A tyrosine sits on a loop at the edge of a sheet of strands, offering a partner both an aromatic ring and a hydroxyl. It belongs to our target, a mannose-6-phosphate isomerase from an unclassified member of Candidatus Melainabacteria. Every structure and outcome here is computed rather than measured, so each statement about binding is a prediction.

The target sequence: MSKLNELLKLEERPWGGYVILLNEAKYKVKKLIINPKKRFSLQYHNKRNETWTVVKGELKITVDKHEKIYSYGETISVPIGILHRIENIGGDTAEVIEVQTGTYFGEDDIVRLEDDFGRIK

The starting binder, a helical minibinder of 89 residues: QIDFEDLSDEELEEVVKEARKSKKKKRKRIILAAVLAARRQLKRNGYSEEEIRKARIKVGRAVLEYLLEEEGEEFDEEDEELLKLLLEQ

Co-folded model of the target and the binder:
């Protein structure tokens, strides 16, 4: 096991998890891991932009009212306040590099409209 | 069109080298996508060119190092040249 893997901590979520690759005041880079047949909540956030680049697998990505399948190397941007969701429609794990930019990256900025895991109150 | 069963050892080595080049090309695309994402959003938000240059370096290095670890590959001269390119405008 490399020294880098020993220092990086997977943050688990019901749909998979993520690893933080870079954490700066004004930008953050994560690798998202989405388990087979899982999807994020349908959500938006008010204080950050996100850009997603697919690095493994194929993902059905919803941004606003548009939905498309994305594959290796394809990139999509998620503006502040816009509804979005990633769904892994495949049988293996999928991975995405996420670049977040903004002034606040806390998860309490997330507003969920639909969630397979009951995280809406 | 060449059947793989008809390839010499030298020809097989070239196929392997080309496959490795294709993998590096894909890695570069991922790194550039992440760097451009950071650059564009920081520029839209009015950050200085120096802050943006530092972000390019940090983002590019973080993504490169992670991808090399995931692929089981060692950092080499081509990776170093990529990082130097990201430093320059």
């Amino acid at each position: 096991m490399s020294k880098l893997n020993e220092l990086l901590k997977l943050e688990e979520r019901p749909w998979g998890g993520y690893v933080i690759l870079l954490n700066e005041a004004k930008y953050k880079v994560k690798k998202l891991i989405i388990n087979p047949k899982k999807r994020f909540s349908l959500q938006y956030h008010n204080k950050r932009n996100e850009t997603w680049t697919v690095v493994k697998g194929e993902l059905k990505i919803t941004v606003d009212k548009h939905e498309k399948i994305y594959s290796y190397g394809e990139t999509i941007s998620v503006p502040i306040g816009i509804l979005h969701r990633i769904e892994n429609i495949g049988g293996d794990t999928a991975e995405v590099i996420e670049v977040q930019t903004g002034t606040y990256f806390g998860e309490d900025d997330i507003v969920r409209l639909e969630d397979d895991f009951g995280r809406i109150k | 069109q060449i059947d793989f069963e008809d390839l010499s050892d030298e020809e097989l080595e070239e196929v392997v080298k080309e496959a490795r080049k294709s993998k590096k090309k894909k890695r570069k695309r991922i790194i550039l996508a992440a760097v451009l994402a950071a650059r564009r959003q920081l520029k839209r938000n009015g950050y200085s060119e120096e802050e943006i240059r530092k972000a390019r370096i940090k983002v590019g290095r973080a993504v490169l190092e992670y991808l090399l670890e995931e692929e089981g590959e060692e950092f080499d001269e081509e990776d170093e040249e990529l990082l130097k390119l990201l430093l320059e405008q």

Each variant makes one change to the running best, which at first is the starting binder.

Q: Binder Lys58, on helix 3, lies against the target's Leu22 and Glu24 and forms a salt bridge with the latter. Would K58L be predicted to bind better or worse?

A: Far worse. Leucine touches both residues but cannot pair with the carboxylate, so the charge probably matters.

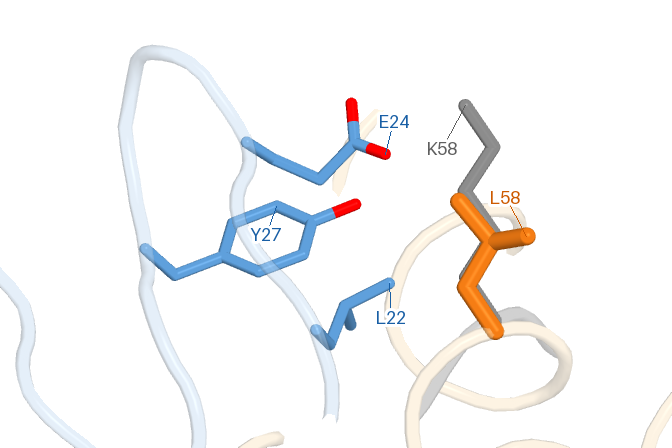
K58L with target Leu22, Glu24 and Tyr27; in all close-ups the old side chain is gray, the new one orange and the target's residues blue. Only one of the repeated predictions is pictured each time, with dashes for its possible hydrogen bonds; a bond that most other predictions lack is treated as absent in the text.

Q: Binder Ile30, on helix 2, rests on the target's Val55 and Tyr72, the loop tyrosine. Would I30D loosen the modelled grip?

A: No, it stays about the same, and we keep isoleucine. Aspartate only grazes Val55, but new contacts, including binder Ala34 with target Ile97, may compensate.

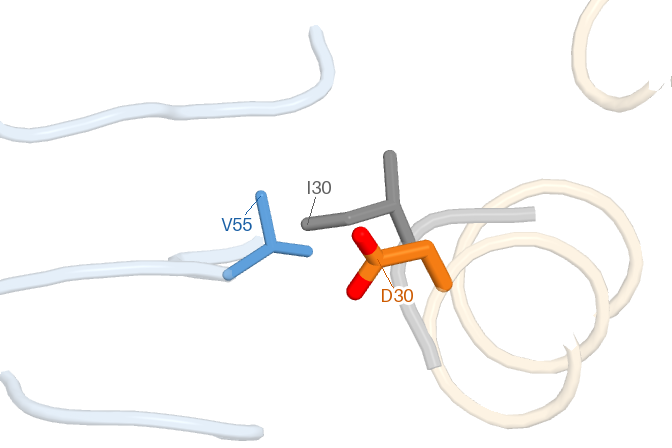
I30D with target Val55, the old binder laid onto the new pose.

Q: Binder Lys54, on helix 3, just brushes the target's Tyr27. Is K54D a weaker or stronger predicted partner?

A: Apparently neither, so lysine stays. Aspartate is equally peripheral, which probably explains why reversing the charge matters so little.

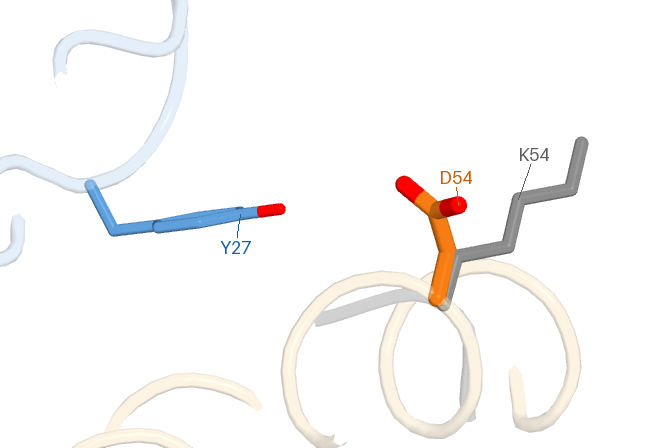
K54D with target Tyr27.

Q: Next door, binder Ala55 sits against the target's Tyr27. Should we expect A55W to bind better or worse?

A: Worse. Tryptophan touches Tyr27 and reaches target Val99, but binder Gln41 loses its hydrogen bond to target Asn49. The bulk seems to disturb how helix 2 sits.

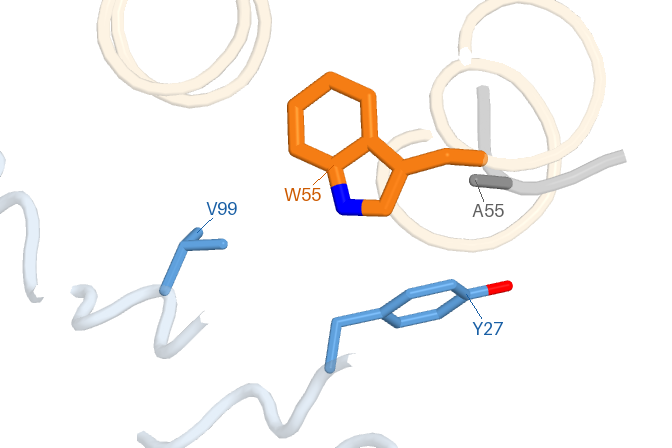
A55W with target Tyr27 and Val99.

Q: Binder Ala62, further along helix 3, lightly touches the target's Leu21 and Leu22. Would A62W lose grip in the model?

A: Yes, by a wide margin, and no reliable bound arrangement emerges. There may be no room for so large a ring.

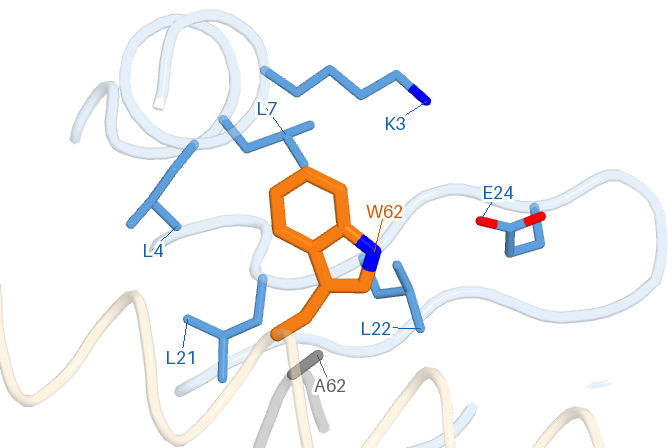
A62W with target Lys3, Leu4, Leu7, Leu21, Leu22 and Glu24.

Q: Binder Tyr47, in the loop between helices 2 and 3, leans on the target's Lys26. Is Y47P computed to be a weaker or stronger partner?

A: Much weaker, it appears, with no dependable placement on the target. Proline removes the ring and constrains the backbone, and either could be responsible.

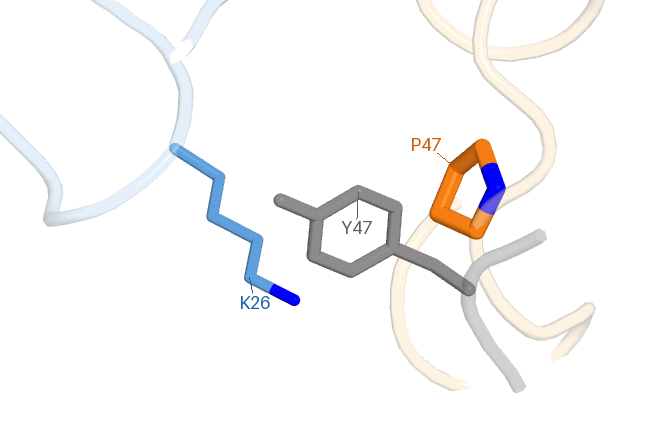
Y47P with target Lys26.

Q: Binder Val59, on helix 3, nestles among the target's Leu22, Tyr27 and Val29. Would V59T be predicted to bind better or worse?

A: Neither, and valine stays. The binder shifts, leaving threonine touching only Val29. Threonine's similar shape and fresh contacts along helix 2 may offset the losses.

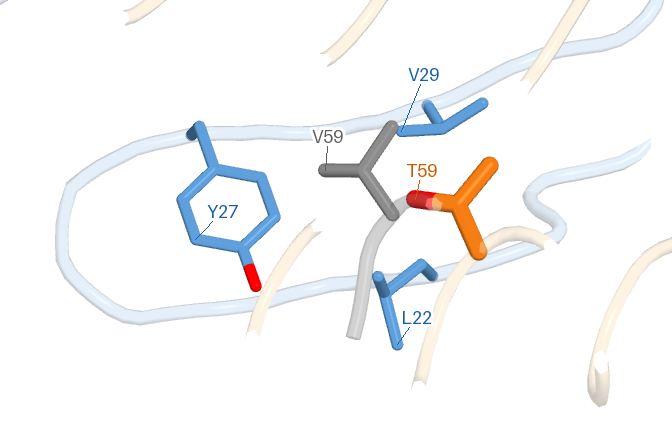
V59T with target Leu22, Tyr27 and Val29.

Q: Binder Leu42, on helix 2, lies against the target's Tyr27. Would L42K loosen the predicted grip?

A: Yes, greatly, and the binder's position becomes uncertain. A flexible, charged chain is probably a poor substitute for leucine against this ring.

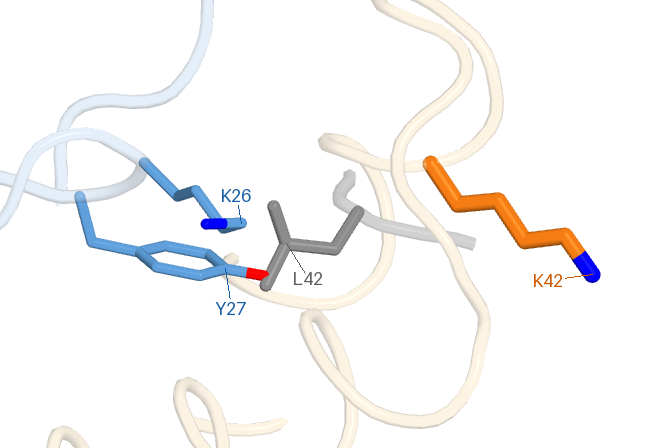
L42K with target Lys26 and Tyr27.

Q: Binder Arg29, on helix 2, skims the target's Tyr72 and Gly73. Is R29W a weaker or stronger partner in the model?

A: Weaker, it appears. Tryptophan finds no lasting contact, and hydrogen bonds from binder Gln41 to target Asn49 and binder Tyr66 to target Lys31 disappear. The contacts do not explain these distant effects.

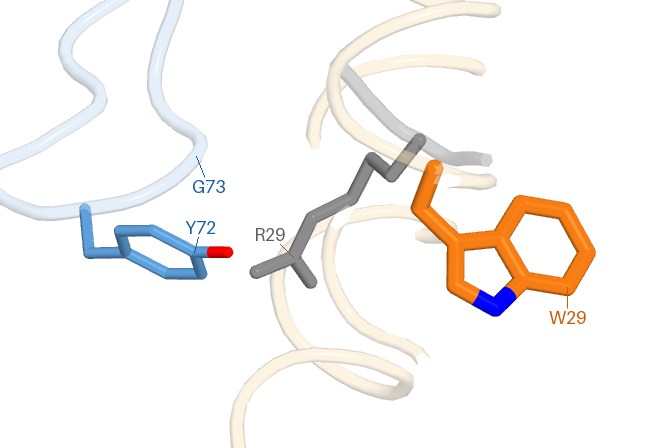
R29W with target Tyr72 and Gly73.

Q: Return to binder Leu42, beside the target's Tyr27. Should we expect L42Y to bind better or worse?

A: Far worse, with no trustworthy docking. Aromatic rings can stack, but this spot may be too tight for a second one.

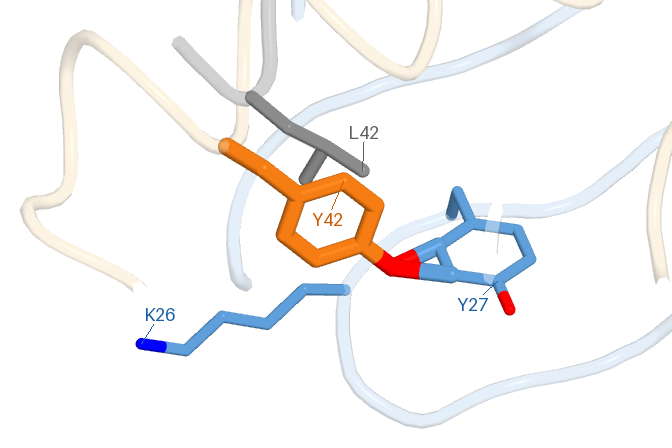
L42Y with target Lys26 and Tyr27.

Q: Binder Gln41, on helix 2, hydrogen-bonds to the target's Asn49 and touches Thr101. Would Q41N lose grip in the model?

A: No, its predicted grip tightens, and it becomes the running best. Asparagine keeps those contacts, while binder Leu42 now also reaches target Thr101. An amide one carbon shorter may let the helix settle closer.

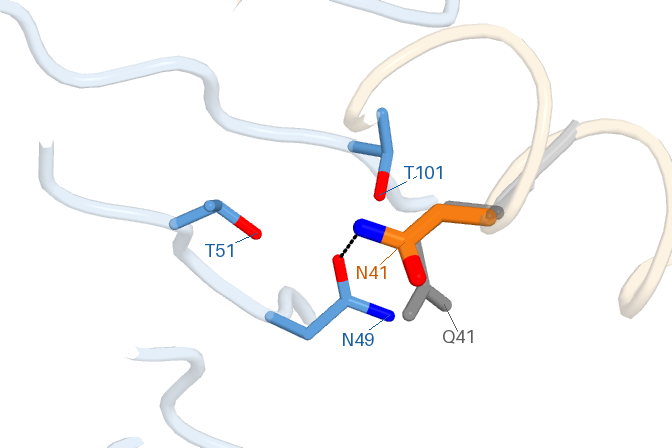
Q41N with target Asn49, Thr51 and Thr101.

Q: With Q41N in place, binder Ala55 still faces the target's Tyr27. Is A55Y a weaker or stronger predicted partner?

A: Much weaker, it appears, and no convincing complex forms. As with tryptophan, the ring probably needs more space than there is.

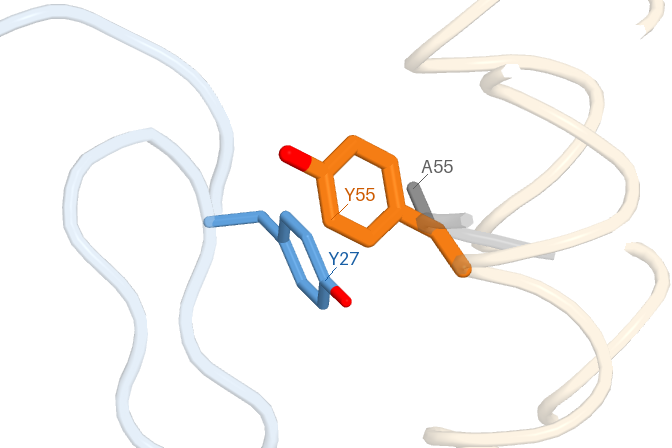
A55Y with target Tyr27.

Q: Binder Glu69, on helix 3, only grazes the target's Leu4 and Leu8. Would E69T be predicted to bind better or worse?

A: About the same, so glutamate stays. Threonine merely brushes Leu4, suggesting that this position contributes little.

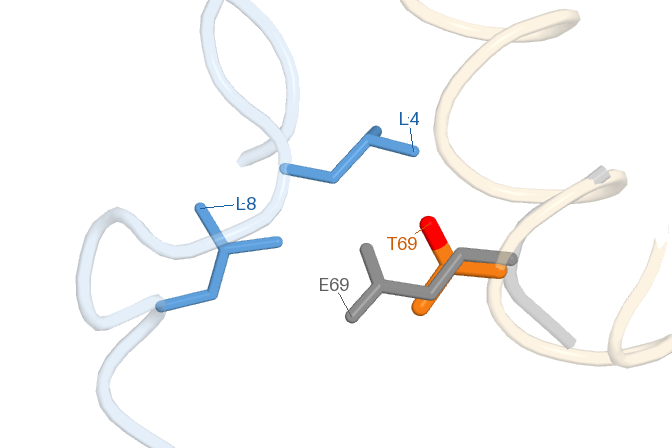
E69T with target Leu4 and Leu8.

Q: Binder Ala33, on helix 2, rests on the target's Thr53. Would A33L loosen the modelled grip?

A: No, it tightens, making Q41N/A33L the running best. Leucine spans target Thr53, Tyr72 and Gly73, plausibly filling space that alanine leaves empty. Binder Lys26 and Ile30 let go of Tyr72, while binder Asn41 gains target Thr51 and Val99.

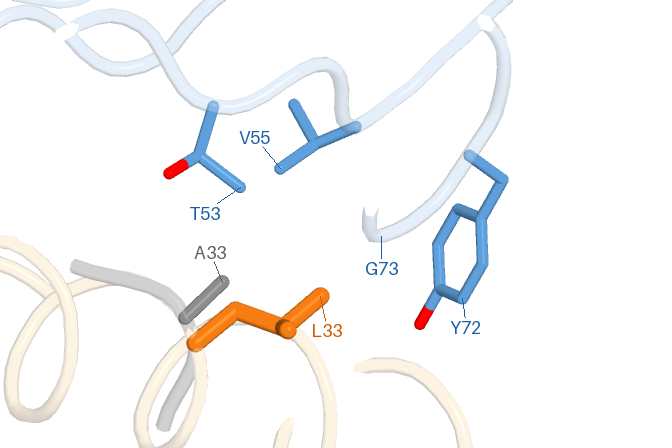
A33L with target Thr53, Val55, Tyr72 and Gly73, the old binder laid onto the new pose.

Q: Its neighbour, binder Ala34, now touches the target's Ile97. Is A34M computed to be a weaker or stronger partner?

A: Much weaker, it appears. Methionine adds target Thr53 and Val99, but binder Leu33 loses Thr53 and Tyr72, and binder Asn41 loses its bond to target Asn49. The longer chain seems to gain contacts at its neighbours' expense.

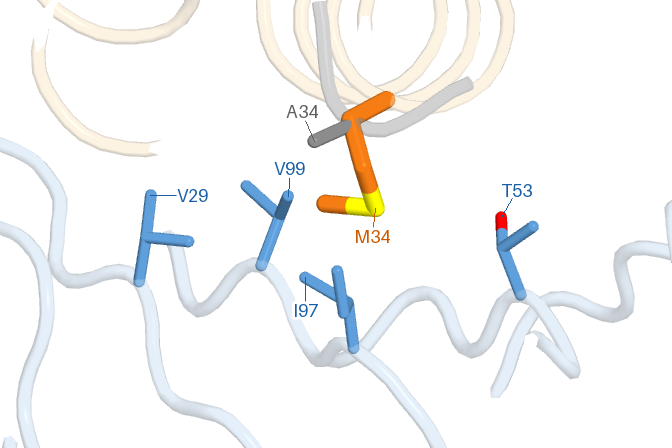
A34M with target Val29, Thr53, Ile97 and Val99.

Q: Consider binder Ala55 again, against the target's Tyr27. Should we expect A55E to bind better or worse?

A: Far worse. Glutamate hydrogen-bonds to Tyr27 but brings its negative charge near target Glu24, against which binder Lys58 no longer rests. Repulsion probably adds to the crowding suggested by both aromatic replacements.

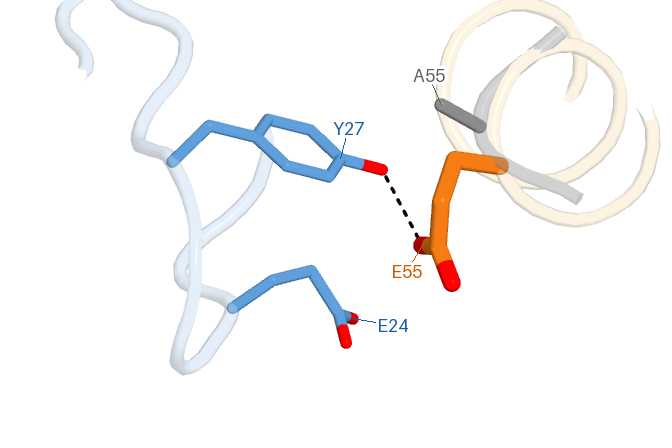
A55E with target Glu24 and Tyr27.

Q: Binder Leu42 now touches both Tyr27 and Thr101 of the target. Would its isomer, in L42I, lose grip in the model?

A: Yes, sharply. Isoleucine keeps both contacts, yet binder Leu33 loses target Tyr72 and binder Asn41 loses its bond to target Asn49. Branching next to the backbone may alter how the helix sits, so being hydrophobic seems insufficient.

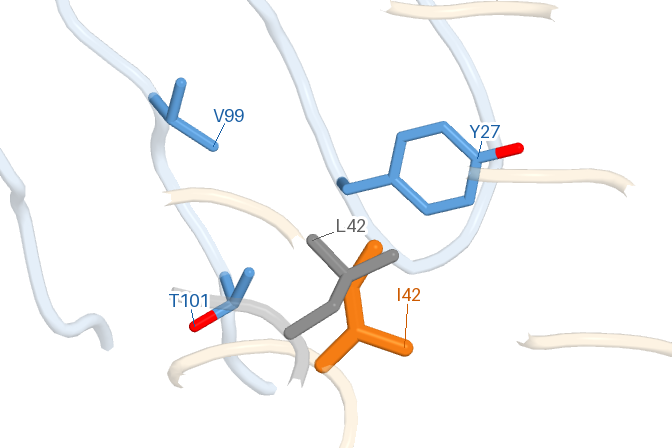
L42I with target Tyr27, Val99 and Thr101.

Q: At that same contact between binder Leu42 and target Tyr27 and Thr101, is L42Q a weaker or stronger predicted partner?

A: Much weaker, it appears. Glutamine hardly reaches either residue, and binder Leu33 and Asn41 suffer the same losses. Together, the replacements suggest a need for both leucine's shape and its nonpolar surface.

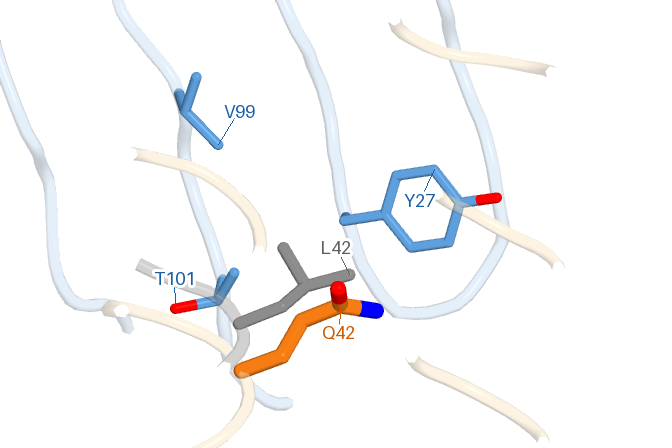
L42Q with target Tyr27, Val99 and Thr101.

Q: Binder Arg29 makes only glancing contact with the target's Tyr72. Would R29S be predicted to bind better or worse?

A: Better, and it becomes the running best. Serine hydrogen-bonds to Tyr72, and binder Ala19 and Ile30 close in on that residue. A small polar side chain probably leaves the tyrosine room that arginine and tryptophan do not.

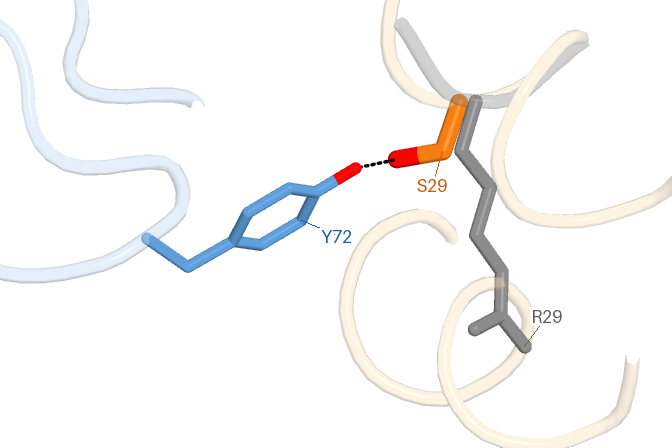
R29S with target Tyr72.

The best design overall is therefore R29S/A33L/Q41N, with a confidently modelled interface and far better predicted binding than the start.

Its sequence: QIDFEDLSDEELEEVVKEARKSKKKKRKSIILLAVLAARRNLKRNGYSEEEIRKARIKVGRAVLEYLLEEEGEEFDEEDEELLKLLLEQ

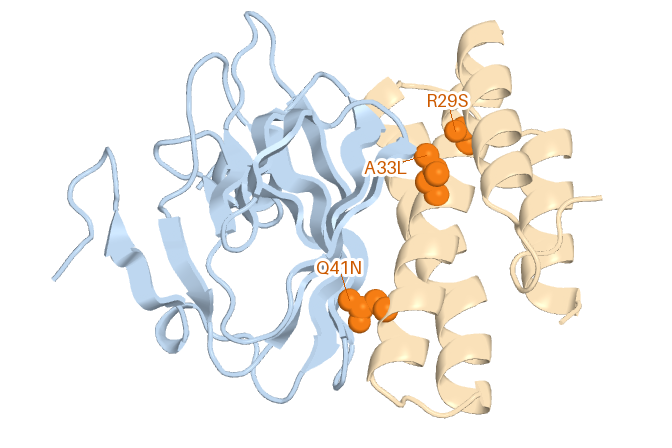
The whole final complex, with the target pale blue, the binder pale orange and the side chains that differ from the start as orange spheres.

So what does this target want? Around its Tyr72, the predictions favor a small hydrogen-bonding serine at binder position 29 and a leucine at 33 that also covers target Thr53 and Gly73. At binder position 41 they favor asparagine, whose short amide bonds to target Asn49, Thr51 and Thr101 in the final model. They favor keeping binder Leu42 against target Tyr27 and Thr101, binder Tyr47 against target Lys26, and binder Lys58 paired with target Glu24. Binder Tyr66 and Glu70 also engage target Lys31, though neither is varied here.

The predictions favor alanine over the larger residues tried at binder positions 34, 55 and 62, while positions 30, 54, 59 and 69 each tolerate the one polar replacement tried. They argue against a bulky ring at 29, proline at 47, an acid near target Glu24, and even a close substitute for leucine at 42. Above all, they disfavor side chains that win contacts of their own while unseating the rest of the interface.